# Side-chain preferences at a nanobody interface with a Streptomyces SCP2 domain protein

## The starting design

The starting design was a 125-residue nanobody (VHH) modelled against a helix and a neighbouring strand of its target, an SCP2 sterol-binding domain-containing protein from Streptomyces. Every structure and binding outcome described here came from computation, not experiment.

Target sequence: MQTIEQAVHRWDAESVTAAPDPFEPAFAADAVAQTFEVMVPARRGWKPAPAGTGERYRFRRTDGPESWTVEFTGDEVRLEPGGTGPVAVEAAGTASDLTLFLWQRLPATGLEVTGDPALLDHWFTLVPPA

Starting nanobody: QVQLVESGGGSVQAGGSLRLSCAASGNIFNVFQMGWFRQGPGKEREGVASIVLRDGEPYYTDSVKGRFTISQDNAKNTIYLQMNSLKPEDTAMYFCAGLERKREKGEYIVKLKYWGRGTQVTVSS

Predicted structure:
């Protein structure tokens, strides 16, 4: 079974010699979902991270219908697939670009950002990288 | 209500191995992820390893990667931590912890909610 980590390591290896191919769209959409469902709890739960103050993010896929809304309050994380309503920041891109951003291979400038861009930078403080 | 019970702690010389177990009981339906924290003398509690119970995906802190292996036996609702190449720095009280994920009104609420009482691991030089 291929993991997100294996796919990102393949992308890293390709980047040494050429511009790598994006992740396949269906795989990338699943990877974004799995990042929120699995990696966010694992990283916040088992690594030091500050308590949430109500920070509310939306990540919107531009090459398909999915979006994800994630909110941090105290030690709780709230995840709403397809979430609606107001957010402090929205970051949009293809599912591949969202995956690459969440795994720190694409900077925020590679996404379409609306709302508070400083809060998007804060994401990796709330969800410490590996 | 969930109970987590650790076992397998003890004393060992540096370079040795130990295997910790954590058995979960009670209403475990909402326990999504289980794992281990440790707290050494004079240190803050830190995460060690975790595993997503549905699919077995493991996660490790850098200081134990390659030396420790987390695993599960879903039939027994138990996780294990195989600790190899132990160092004096691994000396700590090891706690099992469980991450609750509940679905409420279309949202998933995730919280690190359940804790065992801990088992002592002592590694002598």
């Amino acid at each position: 079974m291929q993991t997100i980590e294996q796919a990102v390591h393949r992308w890293d290896a390709e980047s040494v010699t050429a511009a790598p191919d994006p992740f396949e769209p269906a795989f990338a959409a699943d990877a974004v979902a799995q990042t929120f469902e699995v990696m966010v709890p694992a990283r916040r739960g088992w690594k030091p991270a500050p308590a949430g103050t109500g920070e509310r993010y939306r990540f919107r896929r531009t090459d398909g219908p999915e979006s994800w809304t994630v909110e941090f309050t105290g030690d709780e994380v709230r995840l709403e697939p397809g979430g609606t309503g107001p957010v402090a920041v929205e970051a949009a891109g293809t599912a591949s670009d969202l995956t690459l951003f969440l795994w720190q291979r694409l900077p925020a400038t590679g996404l379409e950002v609306t709302g508070d861009p400083a809060l998007l930078d804060h994401w990796f403080t709330l969800v410490p990288p590996a | 209500q969930v109970q987590l019970v650790e076992s397998g702690g003890g004393s060992v010389q540096a370079g040795g191995s130990l295997r910790l177990s954590c058995a979960a009981s009670g209403n475990i339906f909402n326990v999504f992820q289980m794992g281990w924290f440790r707290q050494g003398p004079g240190k803050e509690r830190e995460g060690v390893a975790s595993i997503v119970l549905r699919d077995g995906e493991p996660y490790y802190t850098d200081s134990v990667k390659g030396r420790f292996t987390i695993s599960q036996d879903n039939a027994k609702n138990t996780i294990y931590l195989q600790m190899n190449s132990l160092k004096p720095e691994d000396t700590a009280m090891y706690f099992c912890a469980g991450l609750e994920r509940k679905r409420e009104k279309g949202e998933y609420i995730v919280k690190l909610k359940y804790w065992g009482r801990g088992t002592q691991v002592t590694v002598s030089s």

Residues are numbered sequentially along each chain, not by an antibody scheme. On the helix, target W46 was surrounded by binder Q33, F37, S50, L99 and L112, and hydrogen-bonded to the backbone of binder W36 and A49. Nearby, target V38 met binder F32, V52 and Y59, while target P41 met binder L99 and V110. CDR3 ran along the strand, with backbone hydrogen bonds joining binder Y108 to target L79 and binder V110 to target V77.

Each step edited the baseline, meaning the best design so far, and was judged against it.

## The CDR3 strand and the CDR2 rim

Step 1, G106R+I109L, decreased predicted affinity sharply. Binder G106 had only grazed target P81, while I109 had rested against target E76 and R78. The edited nanobody could not be placed reliably on the target. Lost glycine flexibility or altered side-chain branching may have disturbed the strand pairing, but the effects could not be separated.

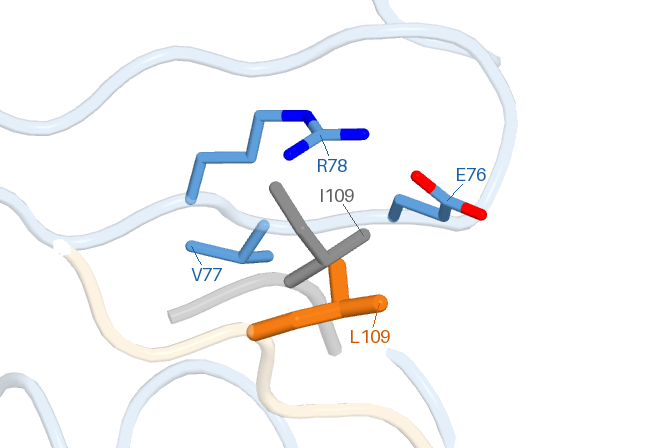
The I109L edit beside target E76, V77 and R78, with the old side chain in gray, the new one in orange and target residues in blue. Here and below, any dashes link polar atoms that lie close in one sampled model; some don't hold up in repeat predictions, and the text doesn't count them.

With E57I in step 2, predicted affinity was essentially unchanged, and the edit was not kept. The CDR2 glutamate had made marginal contact with target M1 and Q34, and isoleucine merely brushed M1. So peripheral a position apparently had little preference between a charged and a hydrophobic side chain.

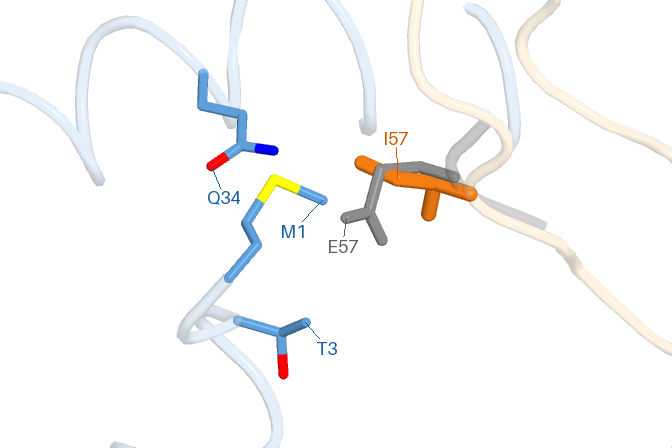
The E57I edit with target M1, T3 and Q34.

In step 3, E107R+K111H underperformed the baseline in silico by a wide margin. Binder E107 had formed a salt bridge with target R78, although it also lay near the like-charged E80, and binder K111 had lain against target D75 and E76. No dependable complex emerged. Arginine may have repelled R78, or the mostly neutral histidine may have suited the acidic patch less well than lysine.

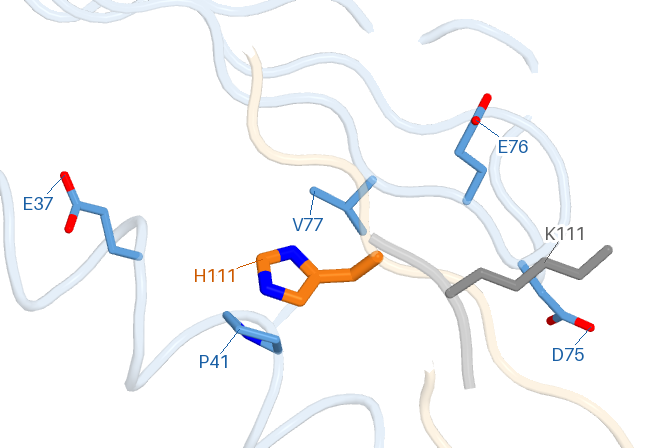
The K111H edit with target D75, E76 and V77, alongside E37 and P41.

## Around the target helix

Step 4 introduced L99I, and predicted affinity was far lower. The binder's leucine had contacted both P41 and W46 of the target, whereas the isoleucine variant had no well-defined binding mode. Because these side chains are isomers, shape was the likely cause: branching next to the backbone may have fitted this site poorly.

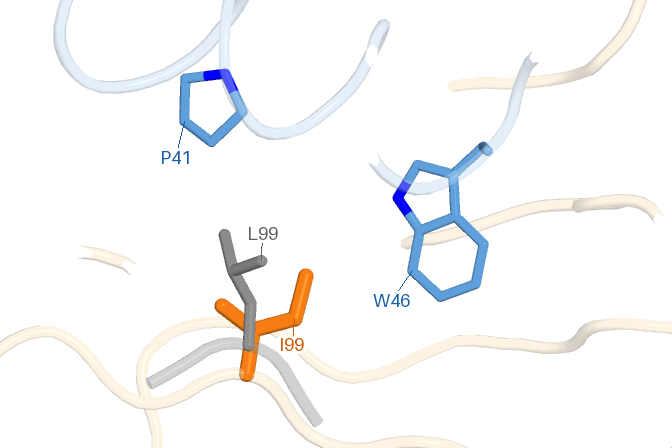
The L99I edit with target P41 and W46.

V52L+V110N, in step 5, brought a large decrease in predicted affinity. The binder's valines had supplied nonpolar contacts to the helix, V52 with target V38 and V110 with target P41, and the variant's placement was uncertain. A polar amide against proline was one plausible cost and a longer side chain at position 52 another, but neither edit was tested alone.

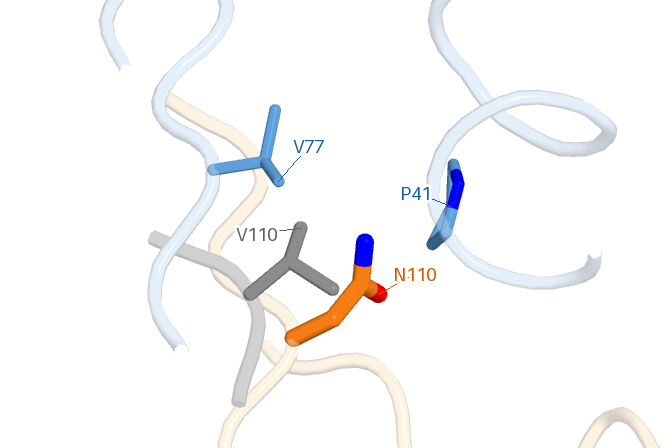
The V110N edit with target P41 and V77.

At step 6, A97Y underperformed in silico. Binder A97 had scarcely reached target W46, and tyrosine both lay against it and hydrogen-bonded to it. Binder L99 also gained contact with target A42. However, W46 lost its hydrogen bond to the binder W36 backbone and its contact with F37, and binder Q33 separated from A42. The large ring seemed to win its contacts by disrupting the existing pocket.

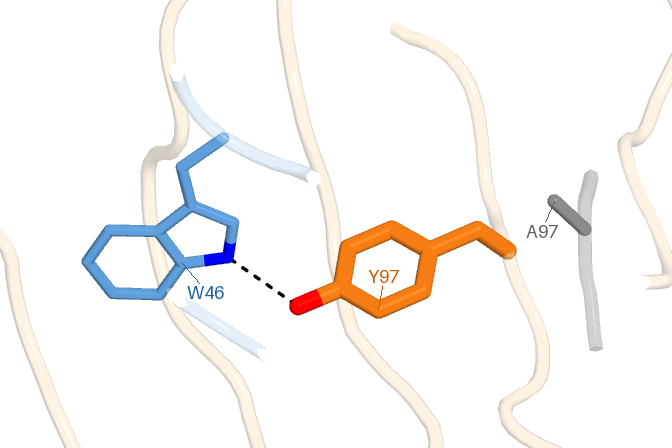
The A97Y edit with target W46.

Step 7 tested R101Y, for which predicted affinity was much lower. Binder R101 had made only slight contact with target E37, and the tyrosine variant yielded no trustworthy arrangement. Positive charge near that glutamate may have mattered, but the starting contact did not explain so large a loss.

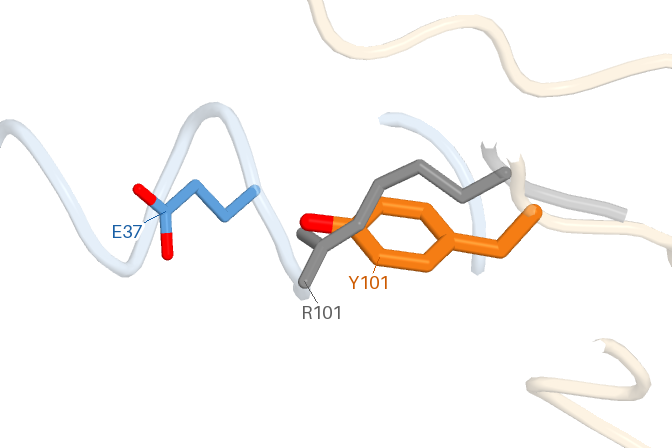
The R101Y edit with target E37.

S50G, the edit in step 8, strongly decreased predicted affinity. Binder S50 had lined the pocket for target W46, and with glycine the complex could not be modelled confidently. Removing the side chain may have left a gap or loosened the backbone at the base of CDR2.

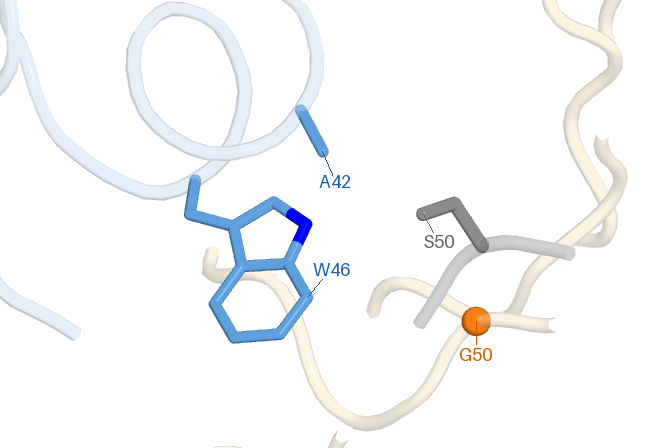
The S50G edit with target A42 and W46.

Step 9 placed S50I at the same position and greatly underperformed in silico. Serine's contact with target W46 again gave way to an unresolved binding mode, perhaps through crowding. Together with the glycine result, this suggested that the pocket needed a small side chain here, possibly the hydroxyl itself. The starting design remained the baseline.

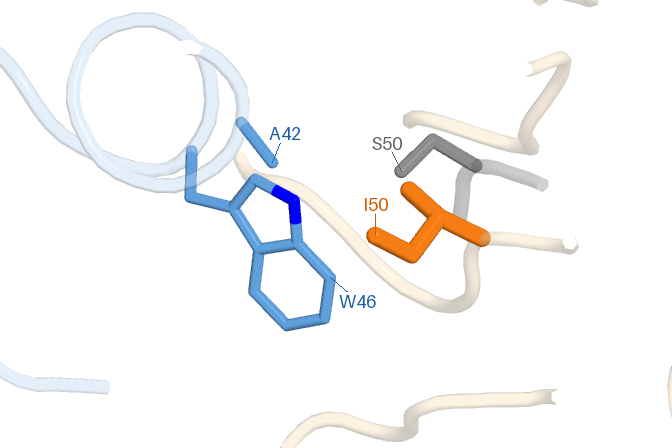
The S50I edit with target A42 and W46.

## Between helix and strand, and the flanking loops

In step 10, Y108L increased predicted affinity substantially and became the baseline. Leucine retained the backbone pairing and side-chain contact with target L79 while also reaching target E37. Elsewhere, binder F32 gained contact with target P41, binder Q33 hydrogen-bonded to the target A42 backbone, and binder Y59 exchanged target M39 and A42 for W46. Binder V52 lost contact with target V38. A smaller aliphatic side chain may have let the nanobody settle more favorably against the helix.

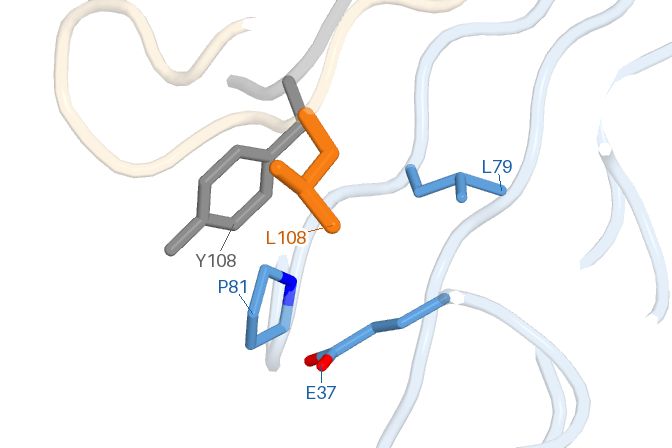
The Y108L edit with target E37, L79 and P81.

Adding D55Y in step 11 left predicted affinity about level. The binder's aspartate had been at the fringe of target M1, whereas tyrosine leaned on target V38. This extra hydrophobic contact at the rim brought no evident benefit, and the edit was dropped.

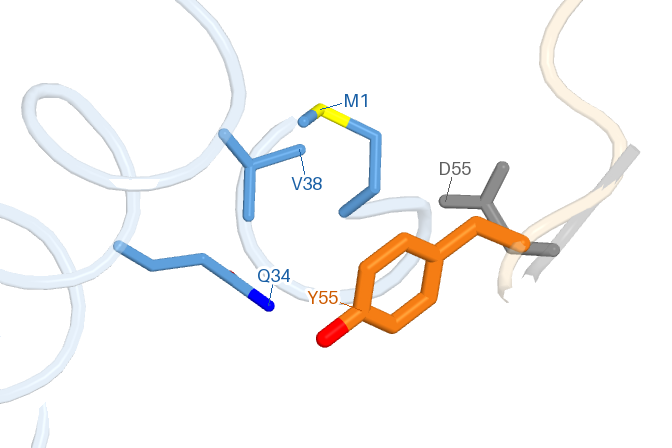
The D55Y edit with target M1, Q34 and V38.

Under G106P, in step 12, predicted affinity was far lower, so glycine stayed. It had lightly touched target L79 and P81, while proline pressed against target E80. Binder K111 gained contact with target E76, but binder Q33 lost its hydrogen bond to target A42. Both variants replacing G106 had fared badly, consistent with a need for backbone conformations that glycine adopts easily, although only this step isolated the position.

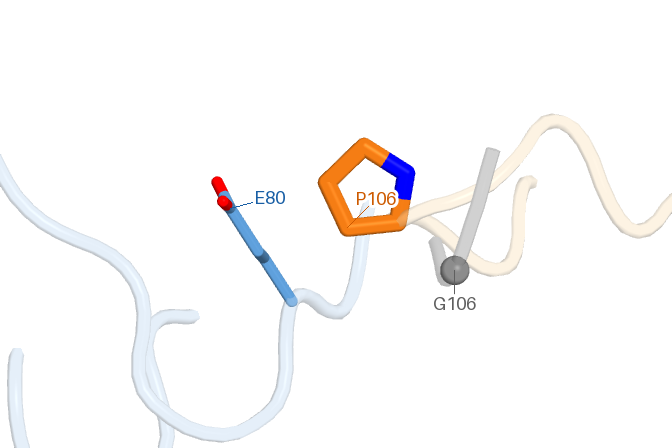
The G106P edit with target E80.

Step 13, V110Y, outperformed the baseline in silico and was carried forward with Y108L. Tyrosine preserved valine's contact with target P41 and backbone pairing with target V77. It added side-chain contacts with target E37 and V77 and a hydrogen bond to the E37 backbone. In exchange, binder F32 left P41, and binder Q33 and R101 lost their hydrogen bonds to the target backbone at A42 and E37, respectively. A ring that spanned strand and helix, tipped with a hydrogen-bond donor, apparently outweighed those losses.

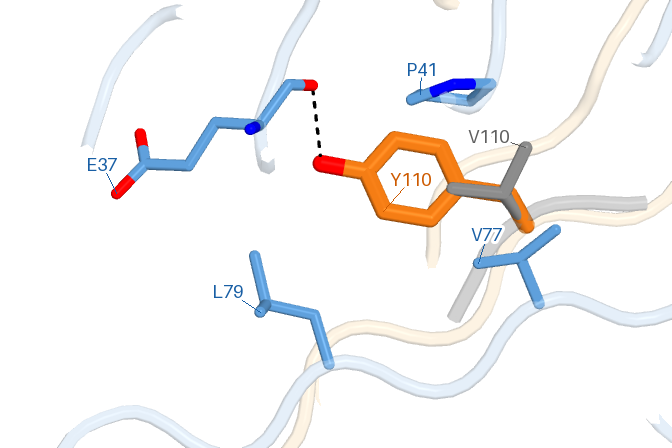
The V110Y edit with target E37, P41, V77 and L79.

M34A+L108I made no appreciable difference to predicted affinity in step 14 and was not retained. Binder residue 34 remained at the margin of target W46. Isoleucine at 108 kept the interactions with target L79 but not the contact with E37. Unless the edits offset each other, aliphatic character at 108 probably mattered more than reaching E37, at least with binder Y110 present.

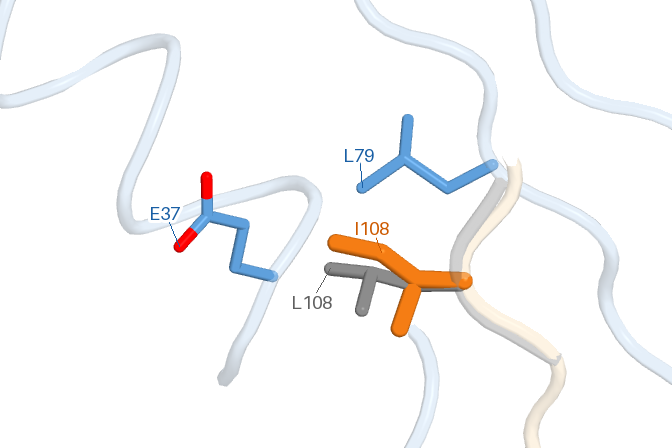
The L108I edit with target E37 and L79.

Step 15 introduced L99M+E107T; predicted affinity was higher, and both edits were kept. Methionine held leucine's contact with target P41 but gave up W46, against which binder A97 now rested. Binder F32 regained P41, and binder Q33 recovered its hydrogen bond to the target A42 backbone. Threonine only skimmed target R78, L79 and E80, so both the salt bridge and the like-charge approach disappeared. The gain could have reflected relief of that repulsion, the flexibility of unbranched methionine, or both.

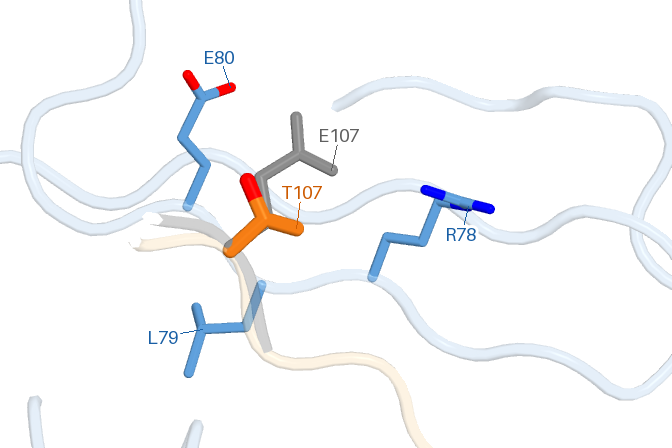
The E107T edit with target R78, L79 and E80.

## The interface as a whole

The best design carried L99M+E107T+Y108L+V110Y. It far outperformed the starting nanobody in silico, and its interface was predicted with confidence.

Final nanobody: QVQLVESGGGSVQAGGSLRLSCAASGNIFNVFQMGWFRQGPGKEREGVASIVLRDGEPYYTDSVKGRFTISQDNAKNTIYLQMNSLKPEDTAMYFCAGMERKREKGTLIYKLKYWGRGTQVTVSS

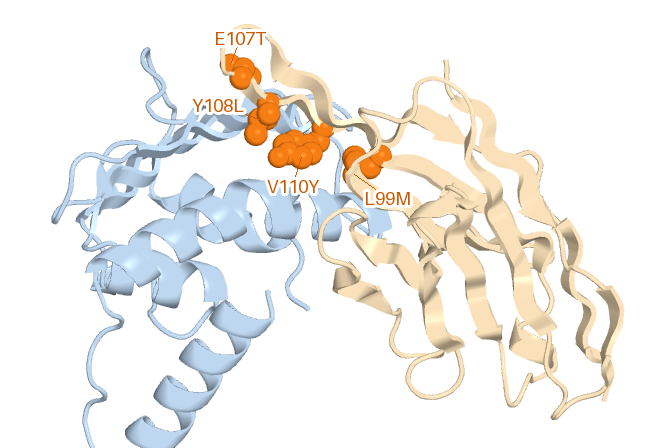
The final complex, with the target in pale blue, the binder in pale orange and side chains that differ from the start as orange spheres.

On the helix, the predictions favored a close-fitting pocket for target W46, formed by binder Q33, F37, S50, A97 and L112 and the backbone of W36 and A49. Small side chains suited positions 50 and 97. Leucine or methionine at binder 99 covered target P41, while binder F32 spread over target V38, P41 and A42.

Along the strand, they favored backbone pairing of binder 108 and 110 with target L79 and V77, with an aliphatic residue at 108 and a tyrosine at 110 that also reached the helix. The salt bridge from binder 107 was dispensable, at least alongside M99, and hydrophobic edits at binder 55 and 57 offered little.

The predictions argued against removing or enlarging the binder's S50 side chain, and against tyrosine at 97 or 101, isoleucine at 99 and proline at 106. Arginine at 106 or 107 and asparagine at 110 were also suspect, though seen only in paired edits. Overall, they favored preserving the tryptophan pocket and G106 while fitting CDR3 side chains to the surface between helix and strand.